The target was a DUF3024 domain-containing protein from Pseudonocardia, and the sequence used may cover just one domain of it.

Target sequence: MPMPKEYQPLLSRWCAERVPEQARGSLQVAYTIHGDEITIVERRPPTYPELNSAWSATPVARLRYNAPEKGLWRIYLPTGGDEPGWKRYDHSPASTLEPLLDEIAADPTSIFWG

Starting design, a helical minibinder of 84 residues: SSEERVRAMIAFIEELERDARNQDISGLSPEDQEEYRRETAAFLAFLQEMKDRLREFLGSPDARGIKSEKEFRKAQRAWLEKNQ

Modelled complex:
Amino acid sequence: MPMPKEYQPLLSRWCAERVPEQARGSLQVAYTIHGDEITIVERRPPTYPELNSAWSATPVARLRYNAPEKGLWRIYLPTGGDEPGWKRYDHSPASTLEPLLDEIAADPTSIFWG
Amino acid sequence: SSEERVRAMIAFIEELERDARNQDISGLSPEDQEEYRRETAAFLAFLQEMKDRLREFLGSPDARGIKSEKEFRKAQRAWLEKNQ
Repeated sequence: MPMPKEYQPLLSRWCAERVPEQARGSLQVAYTIHGDEITIVERRPPTYPELNSAWSATPVARLRYNAPEKGLWRIYLPTGGDEPGWKRYDHSPASTLEPLLDEIAADPTSIFWG
Repeated sequence: SSEERVRAMIAFIEELERDARNQDISGLSPEDQEEYRRETAAFLAFLQEMKDRLREFLGSPDARGIKSEKEFRKAQRAWLEKNQ
């Protein structure tokens, strides 16, 4: 099922809003879309750029279509480790995308950021 | 300060509560509307609990001496795990 075109500008604005302008050299928030999933990552510059010049990509959250015909998503949390696993974030109902993004930003349990 | 951070978090949570209460669900089927209402009631209860827990955390020794947002989030997360 193709993702609605309006989601990409929404995600781009939301990601840009996570980072104050003065912090953009040391922190970025980005998203990727793969099939029915949106992954939010936090990127930081390498600690030792002479050894590895690539910015890190630490998973923050994943959104998966729960009922794509109704436009409903759910939030998933990374489970840690070298390869990411994902478990459902049980506090949110399935919802359209924007309220779930706002919940990730509010982070009521301080589980997403940090 | 931890007090300022808790106040800001509560204000954001109250915005989430307001948006969930005001969602226009008239385009959904009656079954989907009932499911939304049930899940939203649970969500609102969770948000109220988190506001109460933030106030409780603020009064605890774990909230003292915190200097950054990163430190605050780590301390709050650890406190919630310990007190659940």

The site lay mostly near the target's C-terminus, along a loop from Y89 to T96, a helix carrying P99 to A106, and a second loop from D107 to G114. Target residues E42, R44, K70 and R74 completed it. All structures and outcomes here were computed rather than measured, with each effect judged by comparing how well the predicted interfaces scored. Each trial was made from, and compared with, the best design so far, called the reference.

## Trial 1: M9->R + A42->E

M9->R + A42->E, in the binder's first and second helices, was predicted to impair binding. Neither the starting design nor this variant could be placed reliably on the target, so contacts could not explain the cost of exchanging two nonpolar side chains for charged ones. The starting design remained the reference.

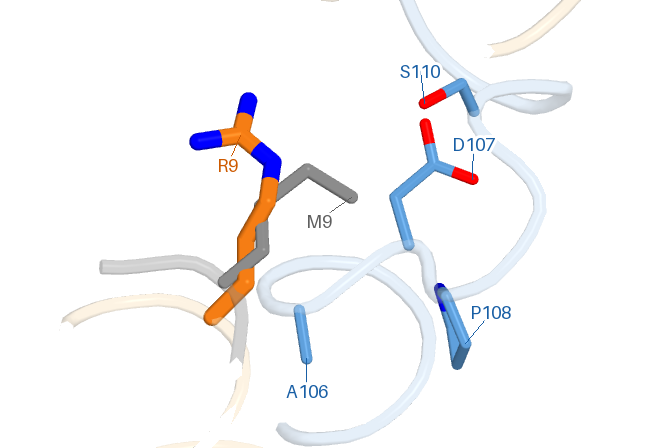
M9->R near target A106, D107, P108 and S110, with the old side chain in gray, the new one in orange and target residues in blue. These views use one predicted model apiece and draw its polar contacts as dashes; the text counts only contacts that most of the models share.

## Trial 2: E15->R

The charge reversal E15->R in the first helix was predicted to improve binding, and this variant became the reference. The binder now took up a defined position, although its R15 made no consistent contact with the target. One possible reason for the gain was that a less negative binder suited a site containing the acidic D102, E103 and D107.

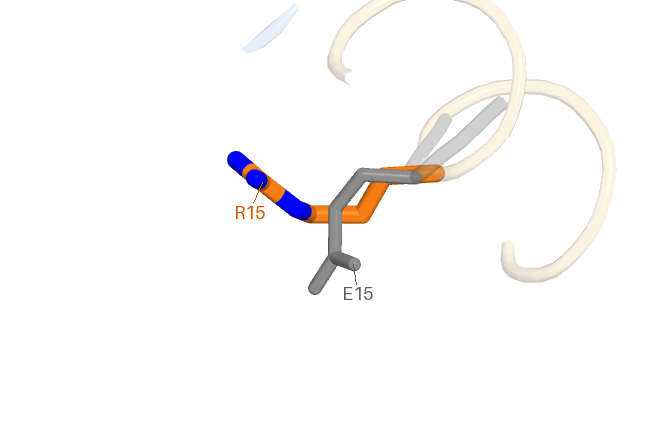
E15->R on the binder, with no target residue near enough to be drawn.

## Trial 3: L47->I + K70->L

Together, L47->I + K70->L, in the binder's second and third helices, were predicted to impair binding. Binder L47 had grazed target P108, while binder K70 had sat near the similarly charged target R44. Removing that repulsion might have been expected to help, but the variant had no dependable placement, and neither substitution could be blamed separately. Both were dropped.

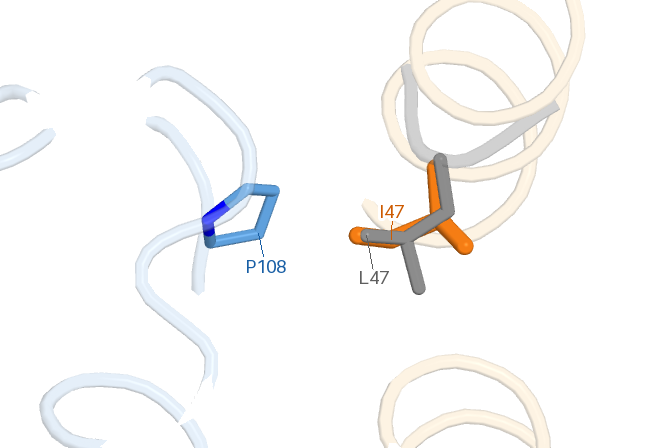
L47->I beside target P108.

## Trial 4: Y36->E

Y36->E in the second helix was predicted to impair binding severely. The tyrosine had rested against target P93, and with glutamate the binder no longer docked convincingly. Aromatic rings pair well with proline, so the likely cost was a flat packing surface that a small, charged side chain could not supply.

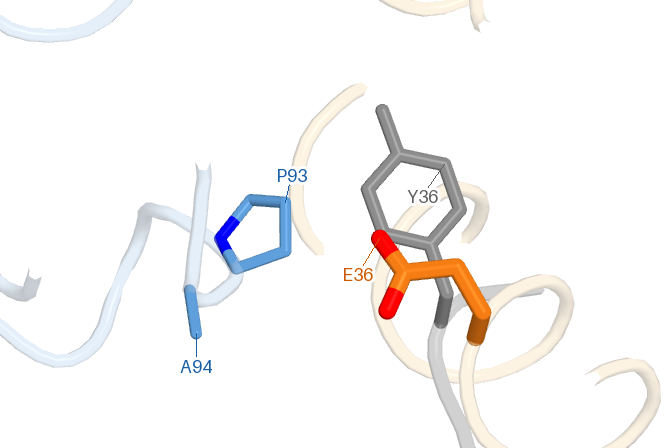
Y36->E near target P93 and A94, with the variant laid onto the reference's pose.

## Trial 5: F46->L

F46->L, also in the second helix, was predicted to impair binding by a wide margin. Binder F46 had lain against target H91 and T109, spanning the two loops of the site. The leucine variant's position was uncertain. Since leucine is also hydrophobic, the result suggested that the ring's reach or shape mattered.

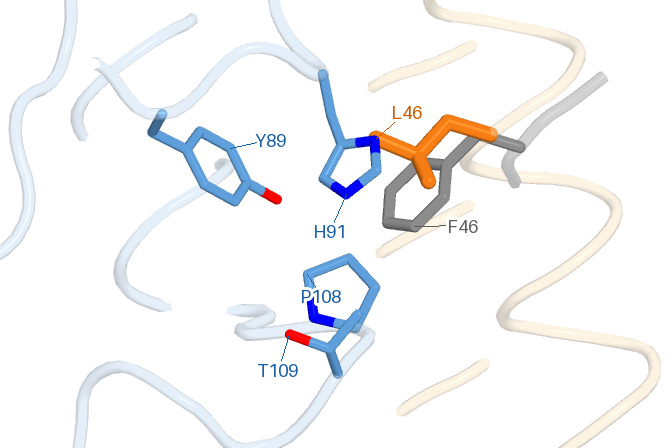
F46->L among target Y89, H91, P108 and T109, with the variant superimposed on the reference's pose.

## Trial 6: E39->D

Shortening an acidic side chain in the second helix, E39->D, was predicted to impair binding. Binder E39 had formed a salt bridge with target R74 and leaned on P93, whereas the variant gave no trustworthy complex. Aspartate keeps the charge but has one methylene fewer, which may have left it too short for those contacts.

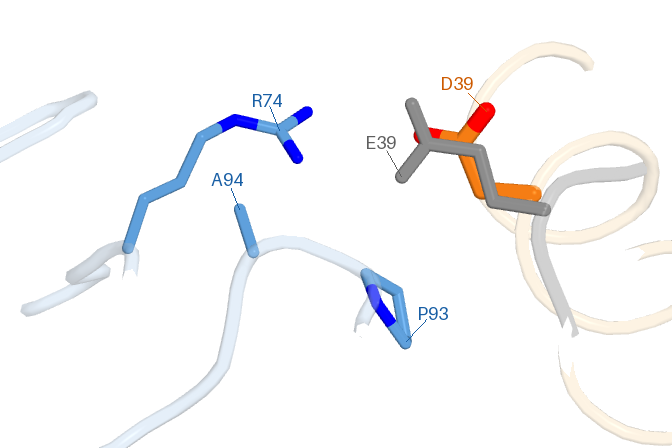
E39->D with target R74, P93 and A94.

## Trial 7: K74->H

K74->H in the third helix left predicted binding about the same. The lysine had no regular partner, and the histidine only brushed target G114. Elsewhere, binder L28 gained packing against target K70. Binder R73 gained packing against W113 but lost its hydrogen bonds to S110 and the backbone of A106 and D107. These shifts may have offset each other, and K74 was retained.

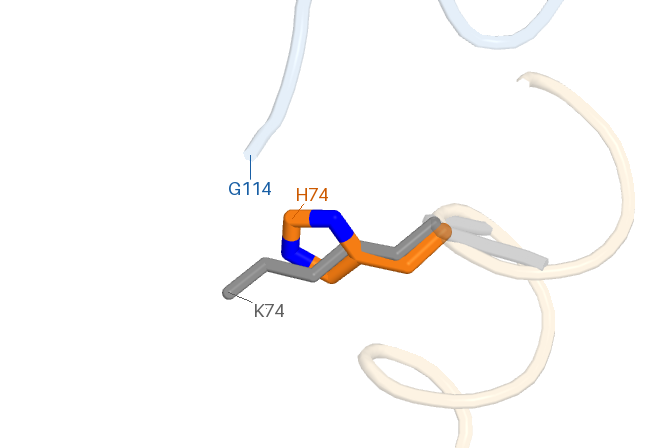
K74->H beside target G114.

## Trial 8: R73->N

R73->N in the third helix was predicted to impair binding. The arginine had formed a salt bridge with target D107, hydrogen-bonded to S110 and the backbone of A106 and D107, and packed against D107 and S110. No reliable arrangement emerged with asparagine. Being short and neutral, it probably could not replace a long, charged side chain able to donate hydrogen bonds in several directions.

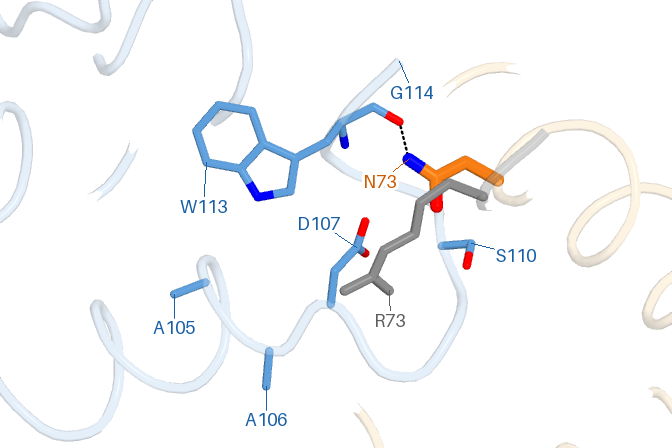
R73->N with target A105, A106, D107, S110, W113 and G114.

## Trial 9: F43->H

F43->H in the second helix was predicted to improve binding greatly. Phenylalanine had packed against target P93 and E103. Histidine kept the proline contact and formed a hydrogen bond to E103, which suggested that a polar ring was a better neighbour for the carboxylate.

The gain came despite the loss of binder L16's packing on E103, binder E39's salt bridge to R74 and binder R73's hydrogen bond to the A106 backbone. H43 joined R15 in the reference.

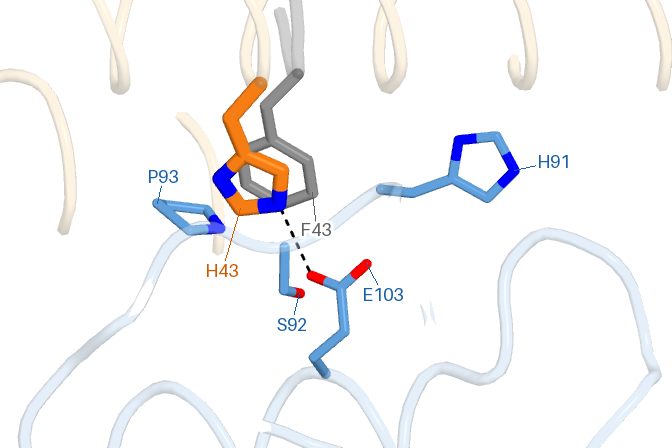
F43->H with target H91, S92, P93 and E103.

## Trial 10: Q23->M

With Q23->M, in a binder loop, predicted binding was essentially unchanged. Glutamine had made no lasting contact, and methionine only skimmed target S95, T96 and P99, perhaps too lightly to matter. Binder L16 and E39 recovered their contacts with E103 and R74, and binder H43 gained packing against H91, all without a clear net benefit. The reference kept Q23.

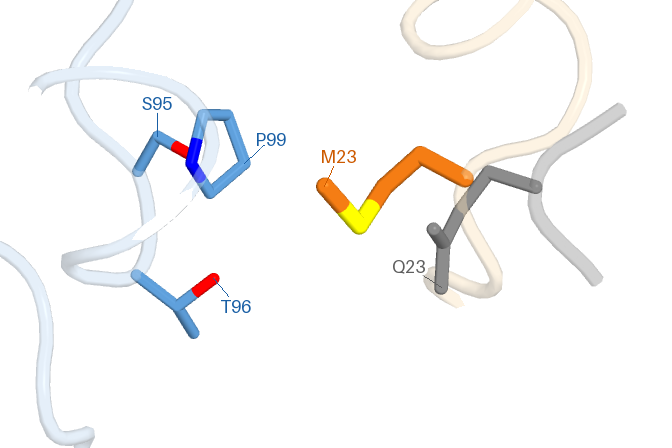
Q23->M near target S95, T96 and P99.

## Trial 11: L16->V + H43->M

The pair L16->V + H43->M, in the first and second helices, was predicted to impair binding sharply. Binder L16 had packed against target D102 and A106, while H43 had met P93 and hydrogen-bonded to E103. The variant could not be positioned with confidence. Valine has less reach than leucine, and methionine has neither a ring nor a side-chain hydrogen-bond donor, so either or both could have been responsible.

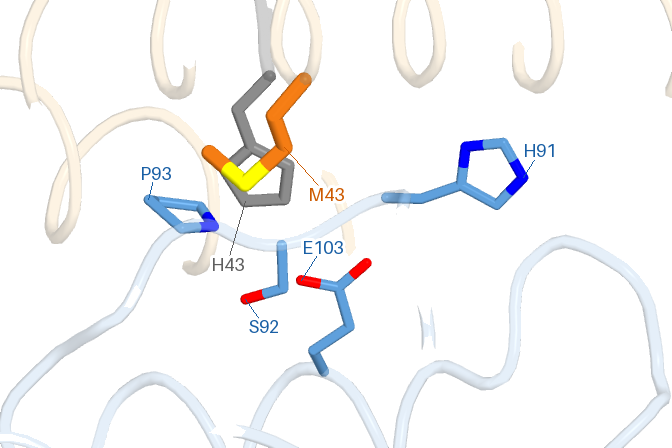
H43->M with target H91, S92, P93 and E103.

## Trial 12: F46->Y + K70->N

F46->Y + K70->N was predicted to impair binding. Binder Y46 preserved the packing against target H91, P108 and T109 and added a hydrogen bond to Y89, while binder L16 regained E103. Binder K70 had lightly touched G114, and N70 found no stable partner. Burying a hydroxyl or removing a positive charge may have been costly, but the contacts did not settle the cause. Neither substitution was kept.

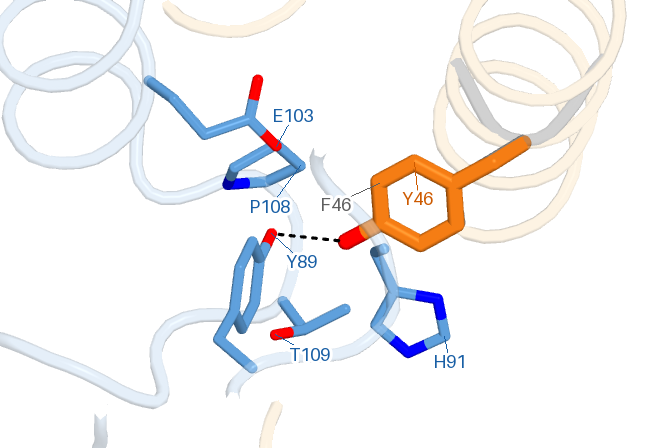
F46->Y among target Y89, H91, E103, P108 and T109.

## Trial 13: Q76->L

In the third helix, Q76->L was predicted to impair binding. Glutamine had hydrogen-bonded to target S110 and the P108 backbone, whereas leucine made only glancing contact with S110. Binder R73 also lost its packing against S110. Leucine apparently offered too little in exchange for the hydrogen bonds, even though binder L16, E39 and L47 gained contacts with target E103, R74 and P108, respectively.

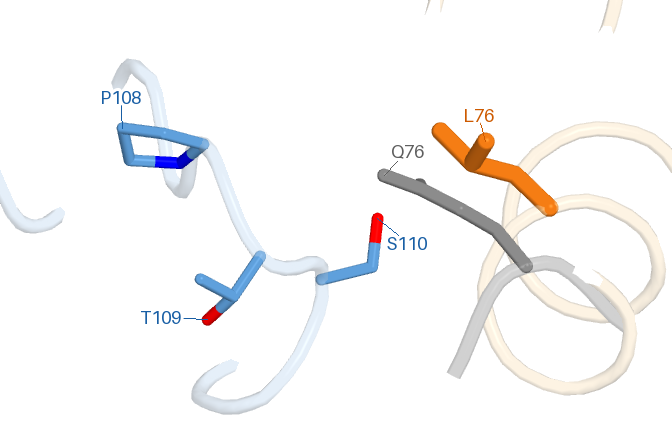
Q76->L beside target P108, T109 and S110.

## Trial 14: Q76->F

At the same position, Q76->F was predicted to improve binding. Phenylalanine also gave up the glutamine's hydrogen bonds, but it settled against target T109. Binder L16 and L47 gained packing on E103 and P108, as they had with leucine, so the larger ring's contact with T109 was the more plausible source of the gain. F76 was carried forward with R15 and H43.

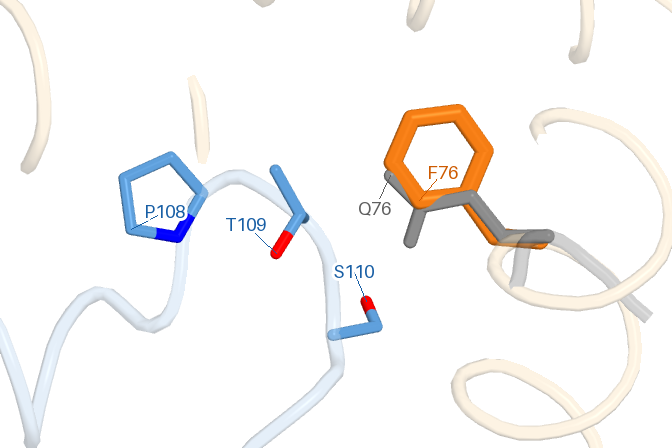
Q76->F beside target P108, T109 and S110.

## Trial 15: Q23->M

Repeated on the reference containing F76, Q23->M had no appreciable effect on predicted binding. Where glutamine had no consistent contact, methionine again just reached target S95, T96 and P99, this time with no changes elsewhere. The loop position appeared peripheral, and the substitution was not adopted.

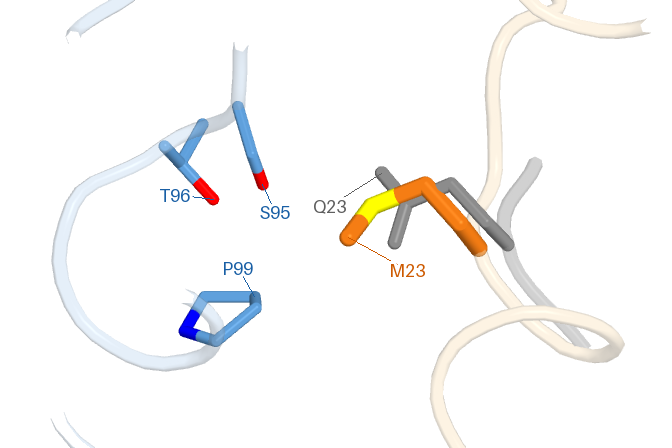
Q23->M alongside target S95, T96 and P99.

## Trial 16: F46->I

F46->I was predicted to impair binding. Isoleucine held on to target H91 but lost the phenylalanine's packing against P108 and T109. In the binder's third helix, R73 lost packing on S110 and W113, and R77 exchanged packing on I111 for a hydrogen bond to the W113 backbone. As with leucine, a smaller aliphatic side chain seemed unable to span both target loops, and F46 stayed.

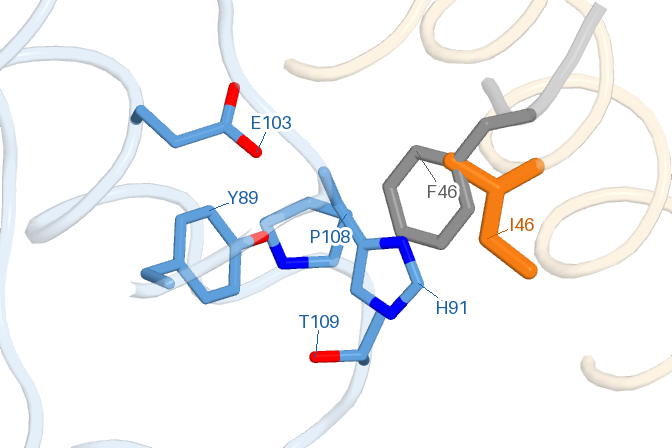
F46->I among target Y89, H91, E103, P108 and T109.

## Trial 17: F12->A + T40->A

F12->A + T40->A, in the first and second helices, was predicted to improve binding, and both entered the reference. Binder F12 had packed against target A105 and A106, and alanine kept only A106. Position 40 had no persistent target contact before or after. Binder L16 gained packing on P108, and binder D19 on P99. Removing the bulky ring may have let the first helix sit better, though neither substitution was tested alone.

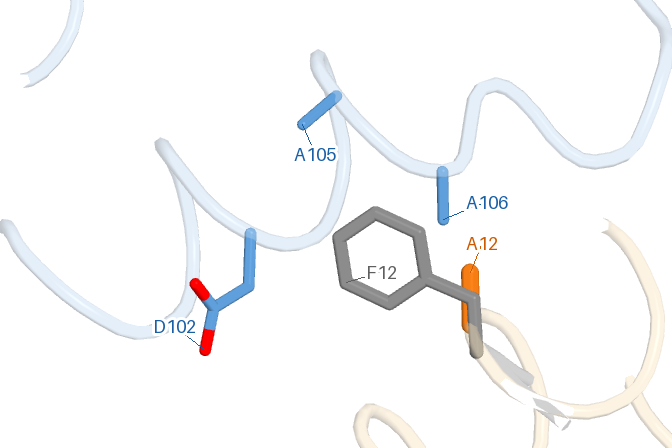
F12->A near target D102, A105 and A106.

## The best design and what the target favored

The best design carried F12->A + E15->R + T40->A + F43->H + Q76->F. It was predicted to bind far better than the start, with a confidently modelled interface.

Final sequence: SSEERVRAMIAAIERLERDARNQDISGLSPEDQEEYRREAAAHLAFLQEMKDRLREFLGSPDARGIKSEKEFRKAFRAWLEKNQ

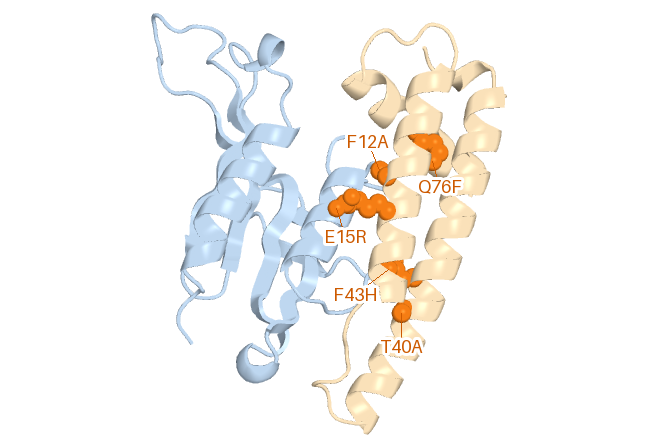
The whole final complex, with the target in pale blue, the binder in pale orange and the side chains that differ from the start as orange spheres.

In the binder's second helix, the predictions favored rings: tyrosine at 36 against target P93, histidine at 43 to pack along H91 to P93 while hydrogen-bonding to E103, and phenylalanine at 46 to span H91, P108 and T109. Glutamate was preferred to aspartate at 39, opposite target R74. In the final model, binder D32 also paired with target K70, and binder L47 and M50 added nonpolar packing around P108.

In the third helix, the predictions favored arginine at 73 for the polar groups around target D107 and S110, and phenylalanine at 76 against T109. Binder R77 and L80, which were never varied, extended the contact along that loop. In the first helix, arginine was favored at 15, where it ultimately formed a salt bridge with target D102. Beside it, binder L16 and the small A12 lay against the target's helix, though both positions were tested only in paired substitutions.

The predictions argued against replacing the ring at binder position 36 with an acid, using aliphatic side chains at 46 or 76, and shortening the salt-bridging residues at 39 and 73. Overall, they favored rings against the target's proline-containing loops, with polar partners long enough to reach its charged side chains.